Side chains at the interface of a minibinder and a four helix bundle

A methionine near the C-terminal end of the target lay where three helices of a small binder came together, each resting a side chain against it. The target was a four helix bundle protein from Allisonella, or possibly one domain of it, and its partner was a 63-residue minibinder.

Target sequence: MGKTRGSFKTLSVYQDALHLVDLSYELIKIFPKQEKYNISDRLLRASTSVTLNIAEGNGRMTTRDYIKFLKISAGSLNEMEAIAEIAIGQKMISEPHFQKFTKHIGTTRWKLIRLIKRLQTMEPQE

Starting binder sequence: SIAEDLNKLNLQEKVLLVDILDQGITDPDYLDSYAEGQSSSFARLIDLIKEGKMQEVIDAVDN

Backbone model:
């Protein structure tokens, strides 16, 4: 089976999710150190959850099951956005940091929702 | 038809197709590499895209 080209590793949304992990690691560097085991930890976990759940679709999974994992990724994006809102509200990050980060969340969310919707329309009617 | 071919795709082929449509890939050589080793249904959809009918495939996927 030709898994090298067109696997989840080449998906634009997967690449965006990986970029969000990188951005999350950079963003938490400016969070107060007391947040290390609080919202810093939660942000990192949410960002890796986005990536890992997109990756679950490799192999023999049904479309319906994959959609469930993609919805988990969508929830993790919402958690990341909420954390960013907390961080700016507590003045842990600047407006430019917030806008840059949430812009990338938005881009990833849009691609993810589009993937979910398109997979749903291609779901067999059984 | 496009709908019939879409219904025959496995999960991997559906994900590949969505990625092609999302990125707007029209380069025939790149499209051929996507179709390599995939089903005849997938190959037919790729042929439609190569013929300039990407919007028809998009319309079928989105409706």
């Amino acid at each position: 089976m030709g898994k090298t080209r067109g696997s989840f590793k080449t998906l634009s949304v997967y690449q965006d999710a990986l970029h969000l992990v990188d951005l999350s690691y950079e963003l938490i560097k400016i969070f107060p150190k007391q947040e290390k085991y609080n919202i810093s930890d939660r942000l990192l976990r949410a960002s890796t959850s986005v990536t890992l759940n997109i990756a679950e679709g490799n192999g023999r999974m049904t479309t319906r099951d994959y959609i469930k994992f993609l919805k988990i990724s969508a929830g993790s994006l919402n958690e990341m956005e909420a954390i960013a809102e907390i961080a700016i509200g507590q003045k842990m990050i600047s407006e430019p940091h917030f806008q840059k980060f949430t812009k990338h969340i938005g881009t990833t969310r849009w691609k993810l929702i589009r993937l979910i919707k398109r997979l749903q329309t291609m779901e067999p009617q059984e | 038809s496009i709908a019939e071919d879409l219904n025959k795709l496995n999960l991997q082929e559906k994900v590949l197709l969505v990625d092609i449509l999302d990125q707007g890939i029209t380069d025939p050589d790149y499209l051929d590499s996507y179709a390599e080793g995939q089903s005849s249904s997938f190959a037919r959809l790729i042929d439609l895209i190569k013929e300039g009918k990407m919007q028809e495939v998009i319309d079928a996927v989105d409706n």

That methionine, M122, met the binder's L6, K14 and V61. The binder's second helix supplied much of the remaining interface, laying hydrophobic side chains against target residues including M61, Y66 and L115. The acidic binder residues D22 and D62 paired with the target's R114 and R118, respectively. Every structure and every effect on binding described here came from computation, with nothing measured at the bench.

1. The G37I replacement performed about as well as the starting design in silico and was set aside. Glycine in this binder loop had no lasting contact with the target, and isoleucine only grazed the target's R5. Elsewhere, the binder's K14 stopped resting against target L119.

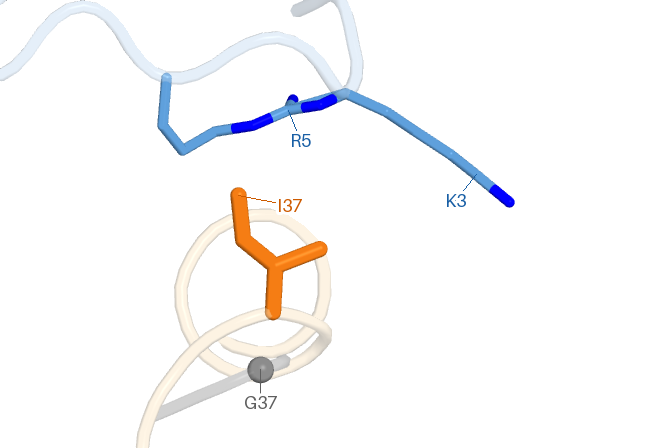
G37I near target K3 and R5, with the old side chain in gray, the new one in orange and target residues in blue. In every panel, a dashed line is a polar contact in that particular model; the discussion ignores those that don't recur across predictions.

2. With Y34W, the candidate finished level with the start, so tyrosine stayed. Either aromatic ring, projecting from the binder's third helix, lay against the target's R5. Other contacts were gained and lost around the interface, but the larger ring appeared to do much the same job.

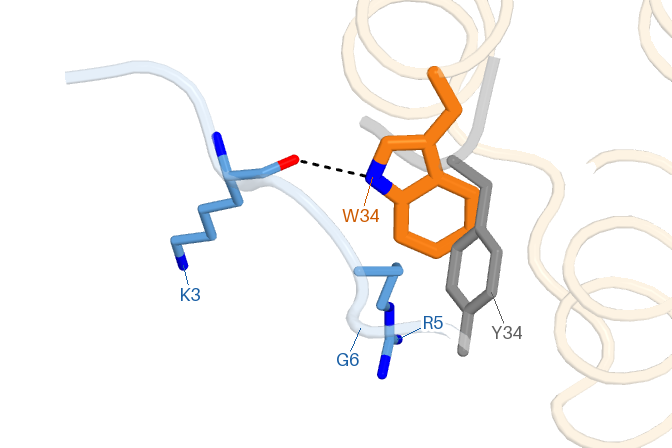
Y34W beside target K3, R5 and G6.

3. K14I, in the second helix, underperformed the start in silico and was dropped. Lysine had laid its long carbon chain against target L119 and M122 while hydrogen bonding to T63 and the M122 backbone. Isoleucine is shorter and its side chain cannot form such bonds, which may explain why the candidate had no reliably predicted binding position.

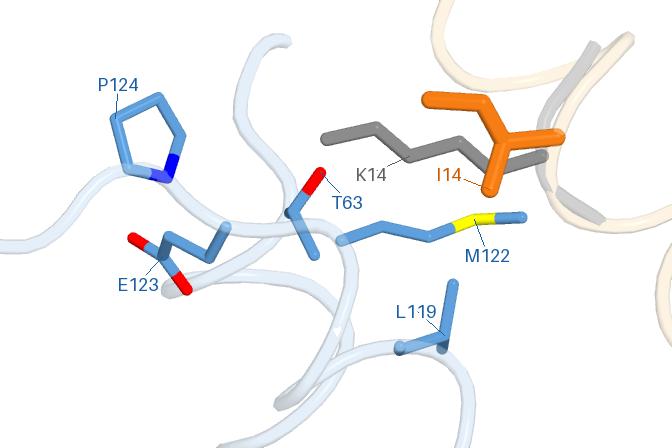
K14I among target T63, L119, M122, E123 and P124.

4. A candidate combining L6P, L16E, D22T and I58V underperformed in silico, leaving the start in place. Binder L6 had rested on target M122, L16 had lain against G6, D22 had paired with R114, and I58 had brushed R118. The new complex could not be modelled with confidence. Proline in a helix and the removal of a paired charge were both plausible costs, but their effects could not be separated.

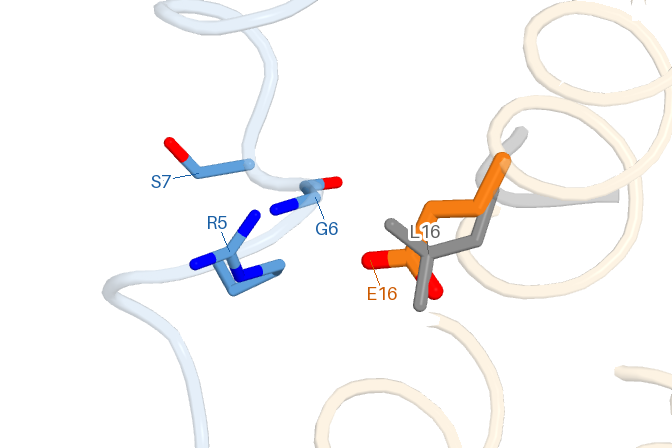
L16E near target R5, G6 and S7, with the candidate overlaid on the earlier design's pose.

5. N7Y outperformed the start in silico and became the best design so far. Asparagine in the binder's first helix had scarcely reached target M122 and P124, whereas tyrosine settled against M122, E123 and P124. An aromatic face suits methionine and proline, and this packing probably outweighed the contacts that binder V15 and D19 lost elsewhere.

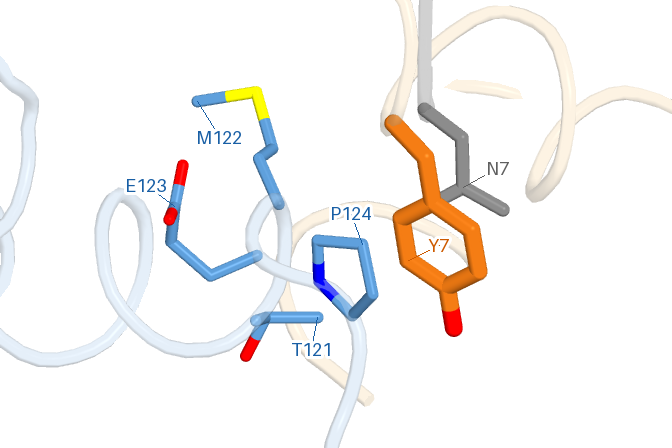
N7Y alongside target T121, M122, E123 and P124.

6. Adding V18I made no clear difference in silico, and valine was retained. Valine in the second helix already touched target L115 and R118, and isoleucine extended that contact to L119 and M122. The contacts did not explain why the broader reach brought no predicted gain.

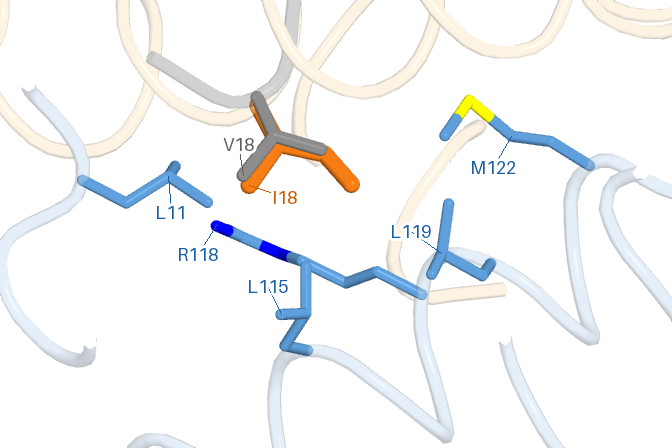
V18I facing target L11, L115, R118, L119 and M122.

7. The Q38R candidate roughly matched the best design so far in silico and was not adopted. Neither glutamine nor arginine in this binder loop held a persistent contact with the target, so the added positive charge apparently had nothing to work with.

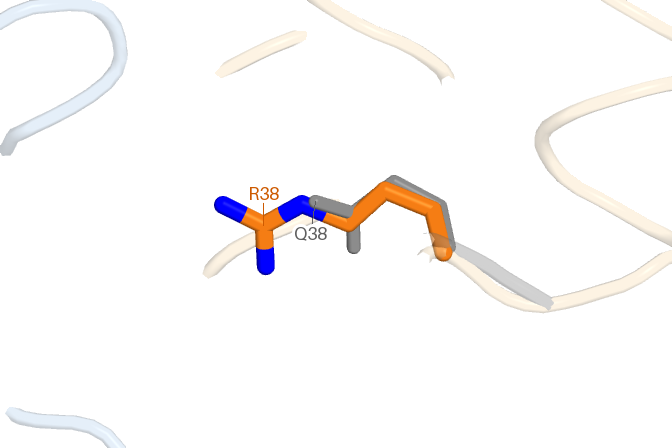
Q38R, with no target residue near enough to be drawn.

8. With V15L, the design outperformed the best design so far in silico, and the replacement was kept. Valine in the second helix had rested on the target's L11, while leucine also reached S7 and Y66. The longer side chain seemed to fill this space better, even though binder L11, V18 and V61 each gave up some contact.

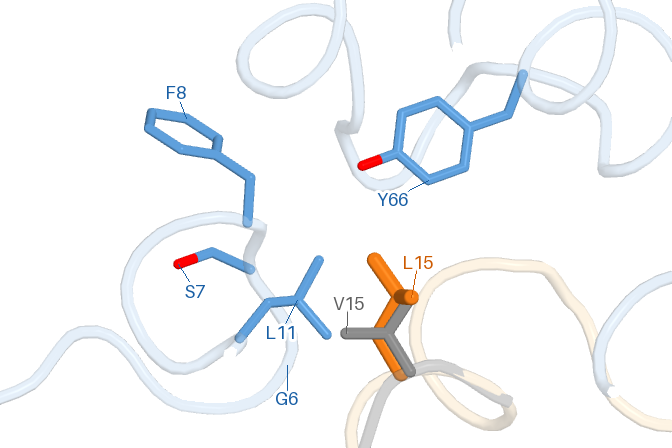
V15L surrounded by target G6, S7, F8, L11 and Y66.

9. Together, Y7D, Q12S, Y34I and V61F underperformed by a wide margin in silico and were discarded. Binder Y7 had covered target M122 through P124, Q12 had hydrogen bonded to the R5 backbone, Y34 had leaned on R5, and V61 had sat against R118 and M122. No dependable complex emerged. Lost aromatic packing, a shorter polar side chain or crowding at position 61 could each have contributed.

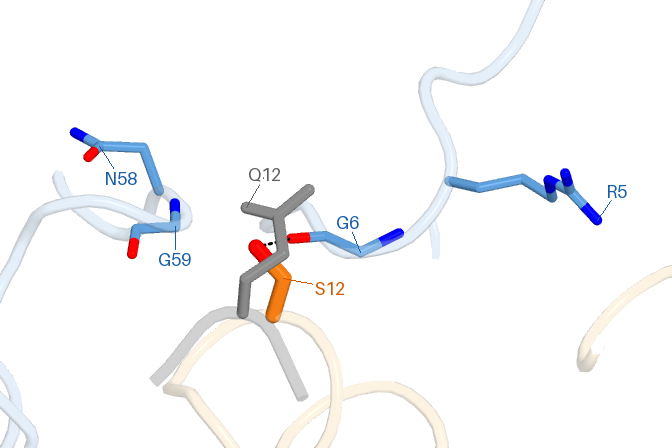
Q12S near target R5, G6, N58 and G59.

10. D19A underperformed in silico, so aspartate remained in the second helix. Both side chains only skimmed target T10, which left the result without an obvious local cause. Farther away, binder L15 lost its contact with target L11 while binder Q12 gained contact with target N58, so a shift in seating may have been involved.

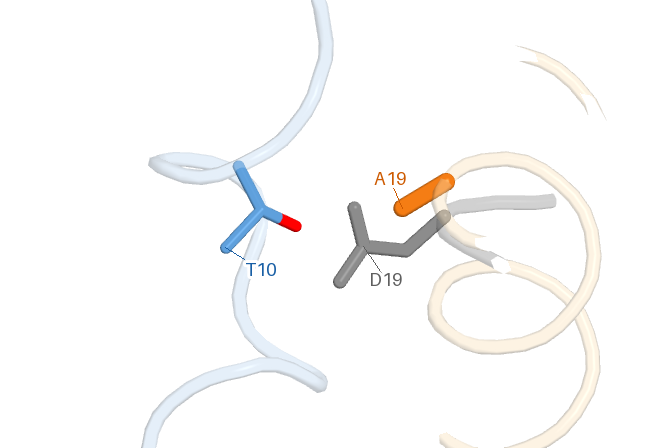
D19A next to target T10.

11. The A3K replacement outperformed the best design so far in silico and joined N7Y and V15L. Alanine in the first helix had made no sustained contact, but lysine reached the backbone of target T121 and formed a hydrogen bond. A flexible side chain ending in an amine suits an exposed backbone carbonyl, and this link was the likely source of the gain.

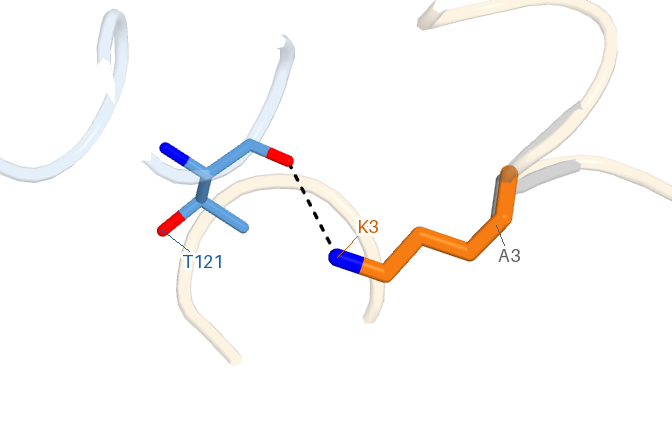
A3K beside target T121.

12. Restoring valine through L15V gave a candidate that underperformed in silico, and leucine stayed. In this background, leucine touched target G6, S7 and L11, while valine kept G6 and L11 but fell short of S7. The comparison had now favored leucine in both directions, supporting the idea that reach mattered here.

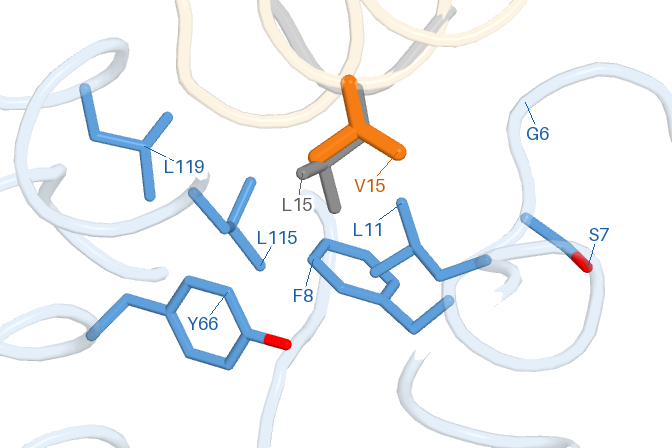
L15V with nearby target residues including G6, S7, L11 and Y66.

13. L11A, in the binder's second helix, underperformed heavily in silico and was rejected. Leucine had nestled against target M61 and Y66, whereas alanine made only glancing contact with M61, T62 and T63. Trimming the side chain probably left a hydrophobic patch poorly covered. New contacts from binder L15 to target Y66 and from binder D19 to target T10 did not compensate.

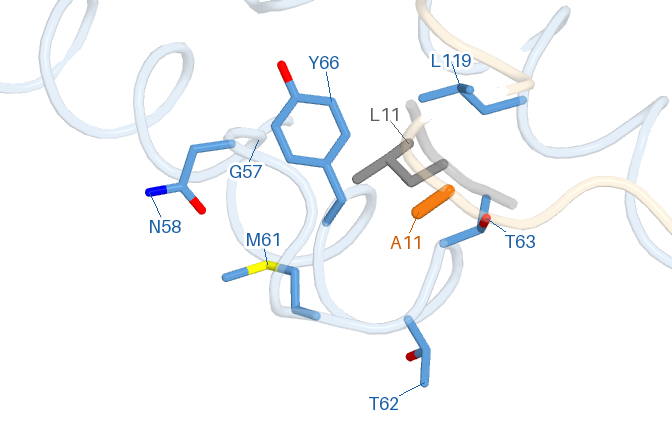
Binder L11A with target residues including M61, T62, T63 and Y66.

14. A candidate carrying V18I, D19Y, Y30E and Q38R outperformed the best design so far in silico, and all four replacements were carried forward. Binder Y19 lay against target T10, which aspartate had hardly touched, and R38 gave its previously unengaged loop position a hydrogen bond to the target's R5 backbone. I18 only brushed target L115 and its neighbors, and position 30 still made no lasting contact. Binder L15 regained target Y66, while binder L16, S33 and Y34 let go of R5. V18I and Q38R had each been neutral in an earlier background, making D19Y a tempting explanation, but no candidate isolated it and the replacements may have acted together.

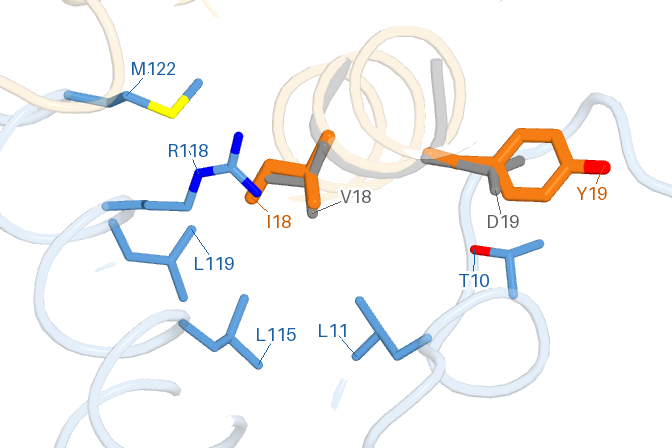
V18I and D19Y near target T10, L11, L115, R118, L119 and M122.

15. The combination of Y7K, I18M, Y34R and V61R greatly underperformed in silico and was not kept. Binder Y7 and V61 had flanked target M122, Y34 had rested on T4, and I18 had made only light contact. The candidate could not be placed reliably on the target. Added positive charge near the target's arginines may have hurt, as may the loss of the rings, but no single replacement could be blamed.

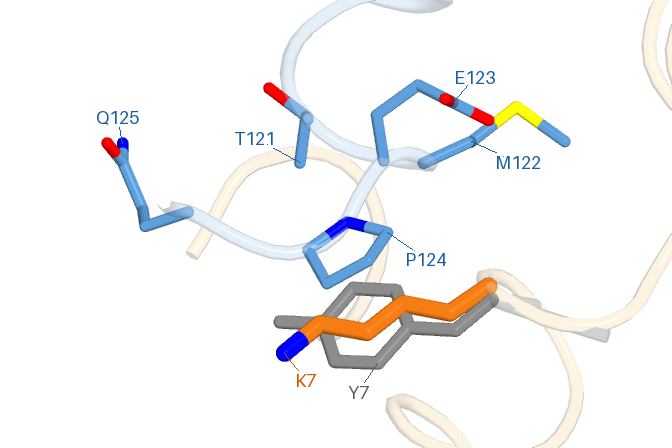
Y7K near target T121 through Q125, with the candidate superimposed on the earlier design's pose.

16. Y7V, Q12H, K14W and L16Y together underperformed severely in silico, and the best design so far stood. Binder K14 had been hydrogen bonding to target T63, lying against L119 and M122, and forming a salt bridge with E123. Y7 had covered the stretch from M122 to P124, while Q12 and L16 both met target G6. The modelled arrangement was too uncertain to reveal new contacts. Losing Y7 and K14 fitted the earlier single replacements as an explanation, though the other changes may also have mattered.

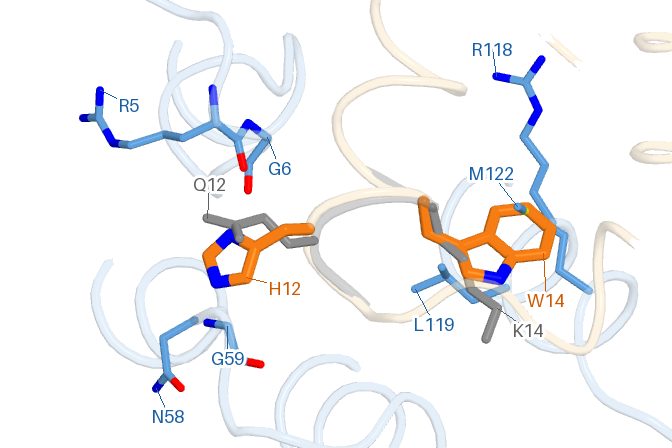
K14W and Q12H laid onto the earlier design's pose, near target residues including G6, G59, L119 and M122.

17. On its own, V61W underperformed by a large margin in silico, so valine stayed in the fifth helix. Tryptophan preserved the contacts with target R118 and M122 and even added hydrogen bonds to T121. However, the neighboring binder residue D62 lost its salt bridge to R118. The bulky ring may have disturbed this corner at a greater cost than its new bonds repaid.

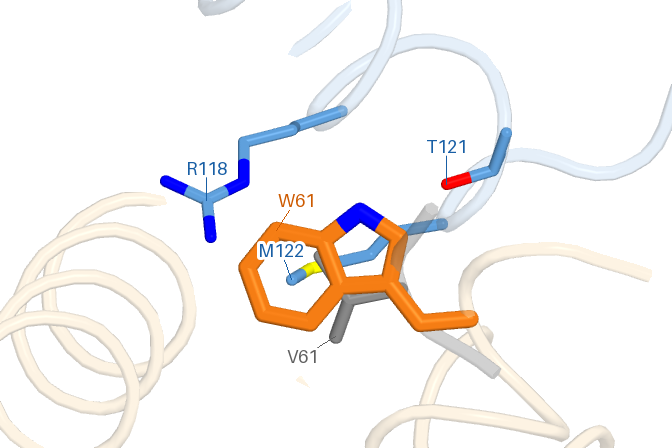
V61W against target R118, T121 and M122.

18. With L16V, I18M, L21M and Y34A, the candidate ran about even with the best design so far in silico and did not displace it. Binder V16 kept target T4 but lost G6, and A34 no longer reached T4. M18 sat more fully against target L115, R118 and M122, while position 21 still only grazed R118. Binder L15 also lost target Y66, and D22 lost its salt bridge to R114. Gains and losses may have cancelled, or these contacts may have mattered little.

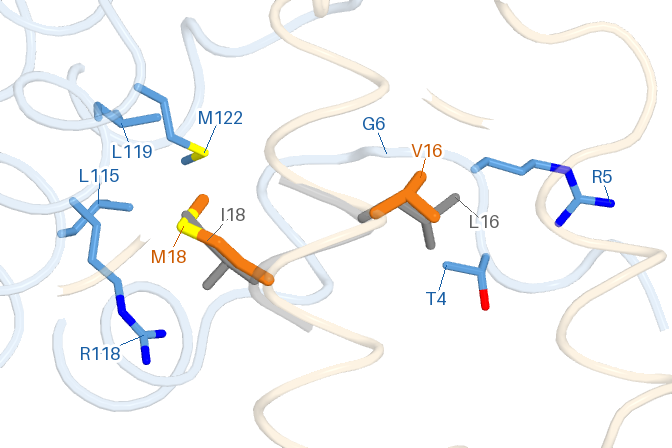
I18M and L16V with target residues including T4, G6, L115, R118 and M122.

The best design overall was candidate 14, which far outperformed the start in silico and had a confidently predicted interface. It carried A3K, N7Y, V15L, V18I, D19Y, Y30E and Q38R.

Final binder sequence: SIKEDLYKLNLQEKLLLIYILDQGITDPDELDSYAEGRSSSFARLIDLIKEGKMQEVIDAVDN

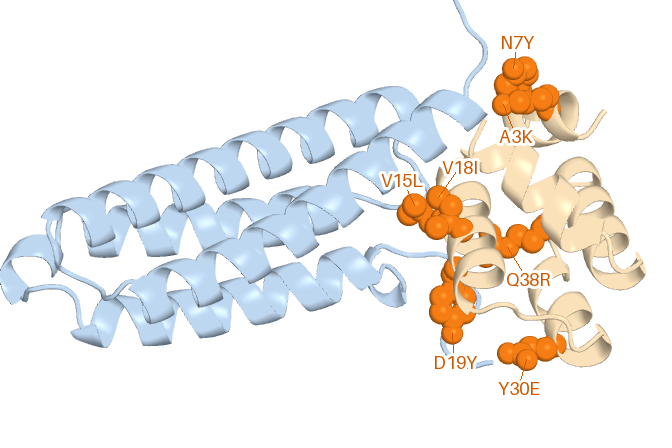
The whole final complex, with the target in pale blue, the binder in pale orange and side chains that differ from the start as orange spheres.

Against this target, the predictions favored a second helix with hydrophobic side chains long enough to reach their partners: leucine at binder position 11 for target M61 and Y66, and leucine at 15 for target S7, L11 and Y66. Around target M122, they favored tyrosine at binder position 7, lysine at 3 to reach the T121 backbone, and a compact valine at 61. Lysine at 14 suited its mixed surroundings, offering a carbon chain to target L119 and M122 and a charged tip to T63 and E123.

The favored design also kept acidic residues at binder positions 22 and 62 opposite target R114 and R118, although neither was tested alone. Tyrosine at 19 and arginine at 38 had support only as part of a group, and positions 18 and 34 appeared to tolerate some variety. The predictions argued against shortening the leucines at 11 and 15, trading K14 for isoleucine, cutting position 19 down to alanine, or putting a side chain as bulky as tryptophan at 61.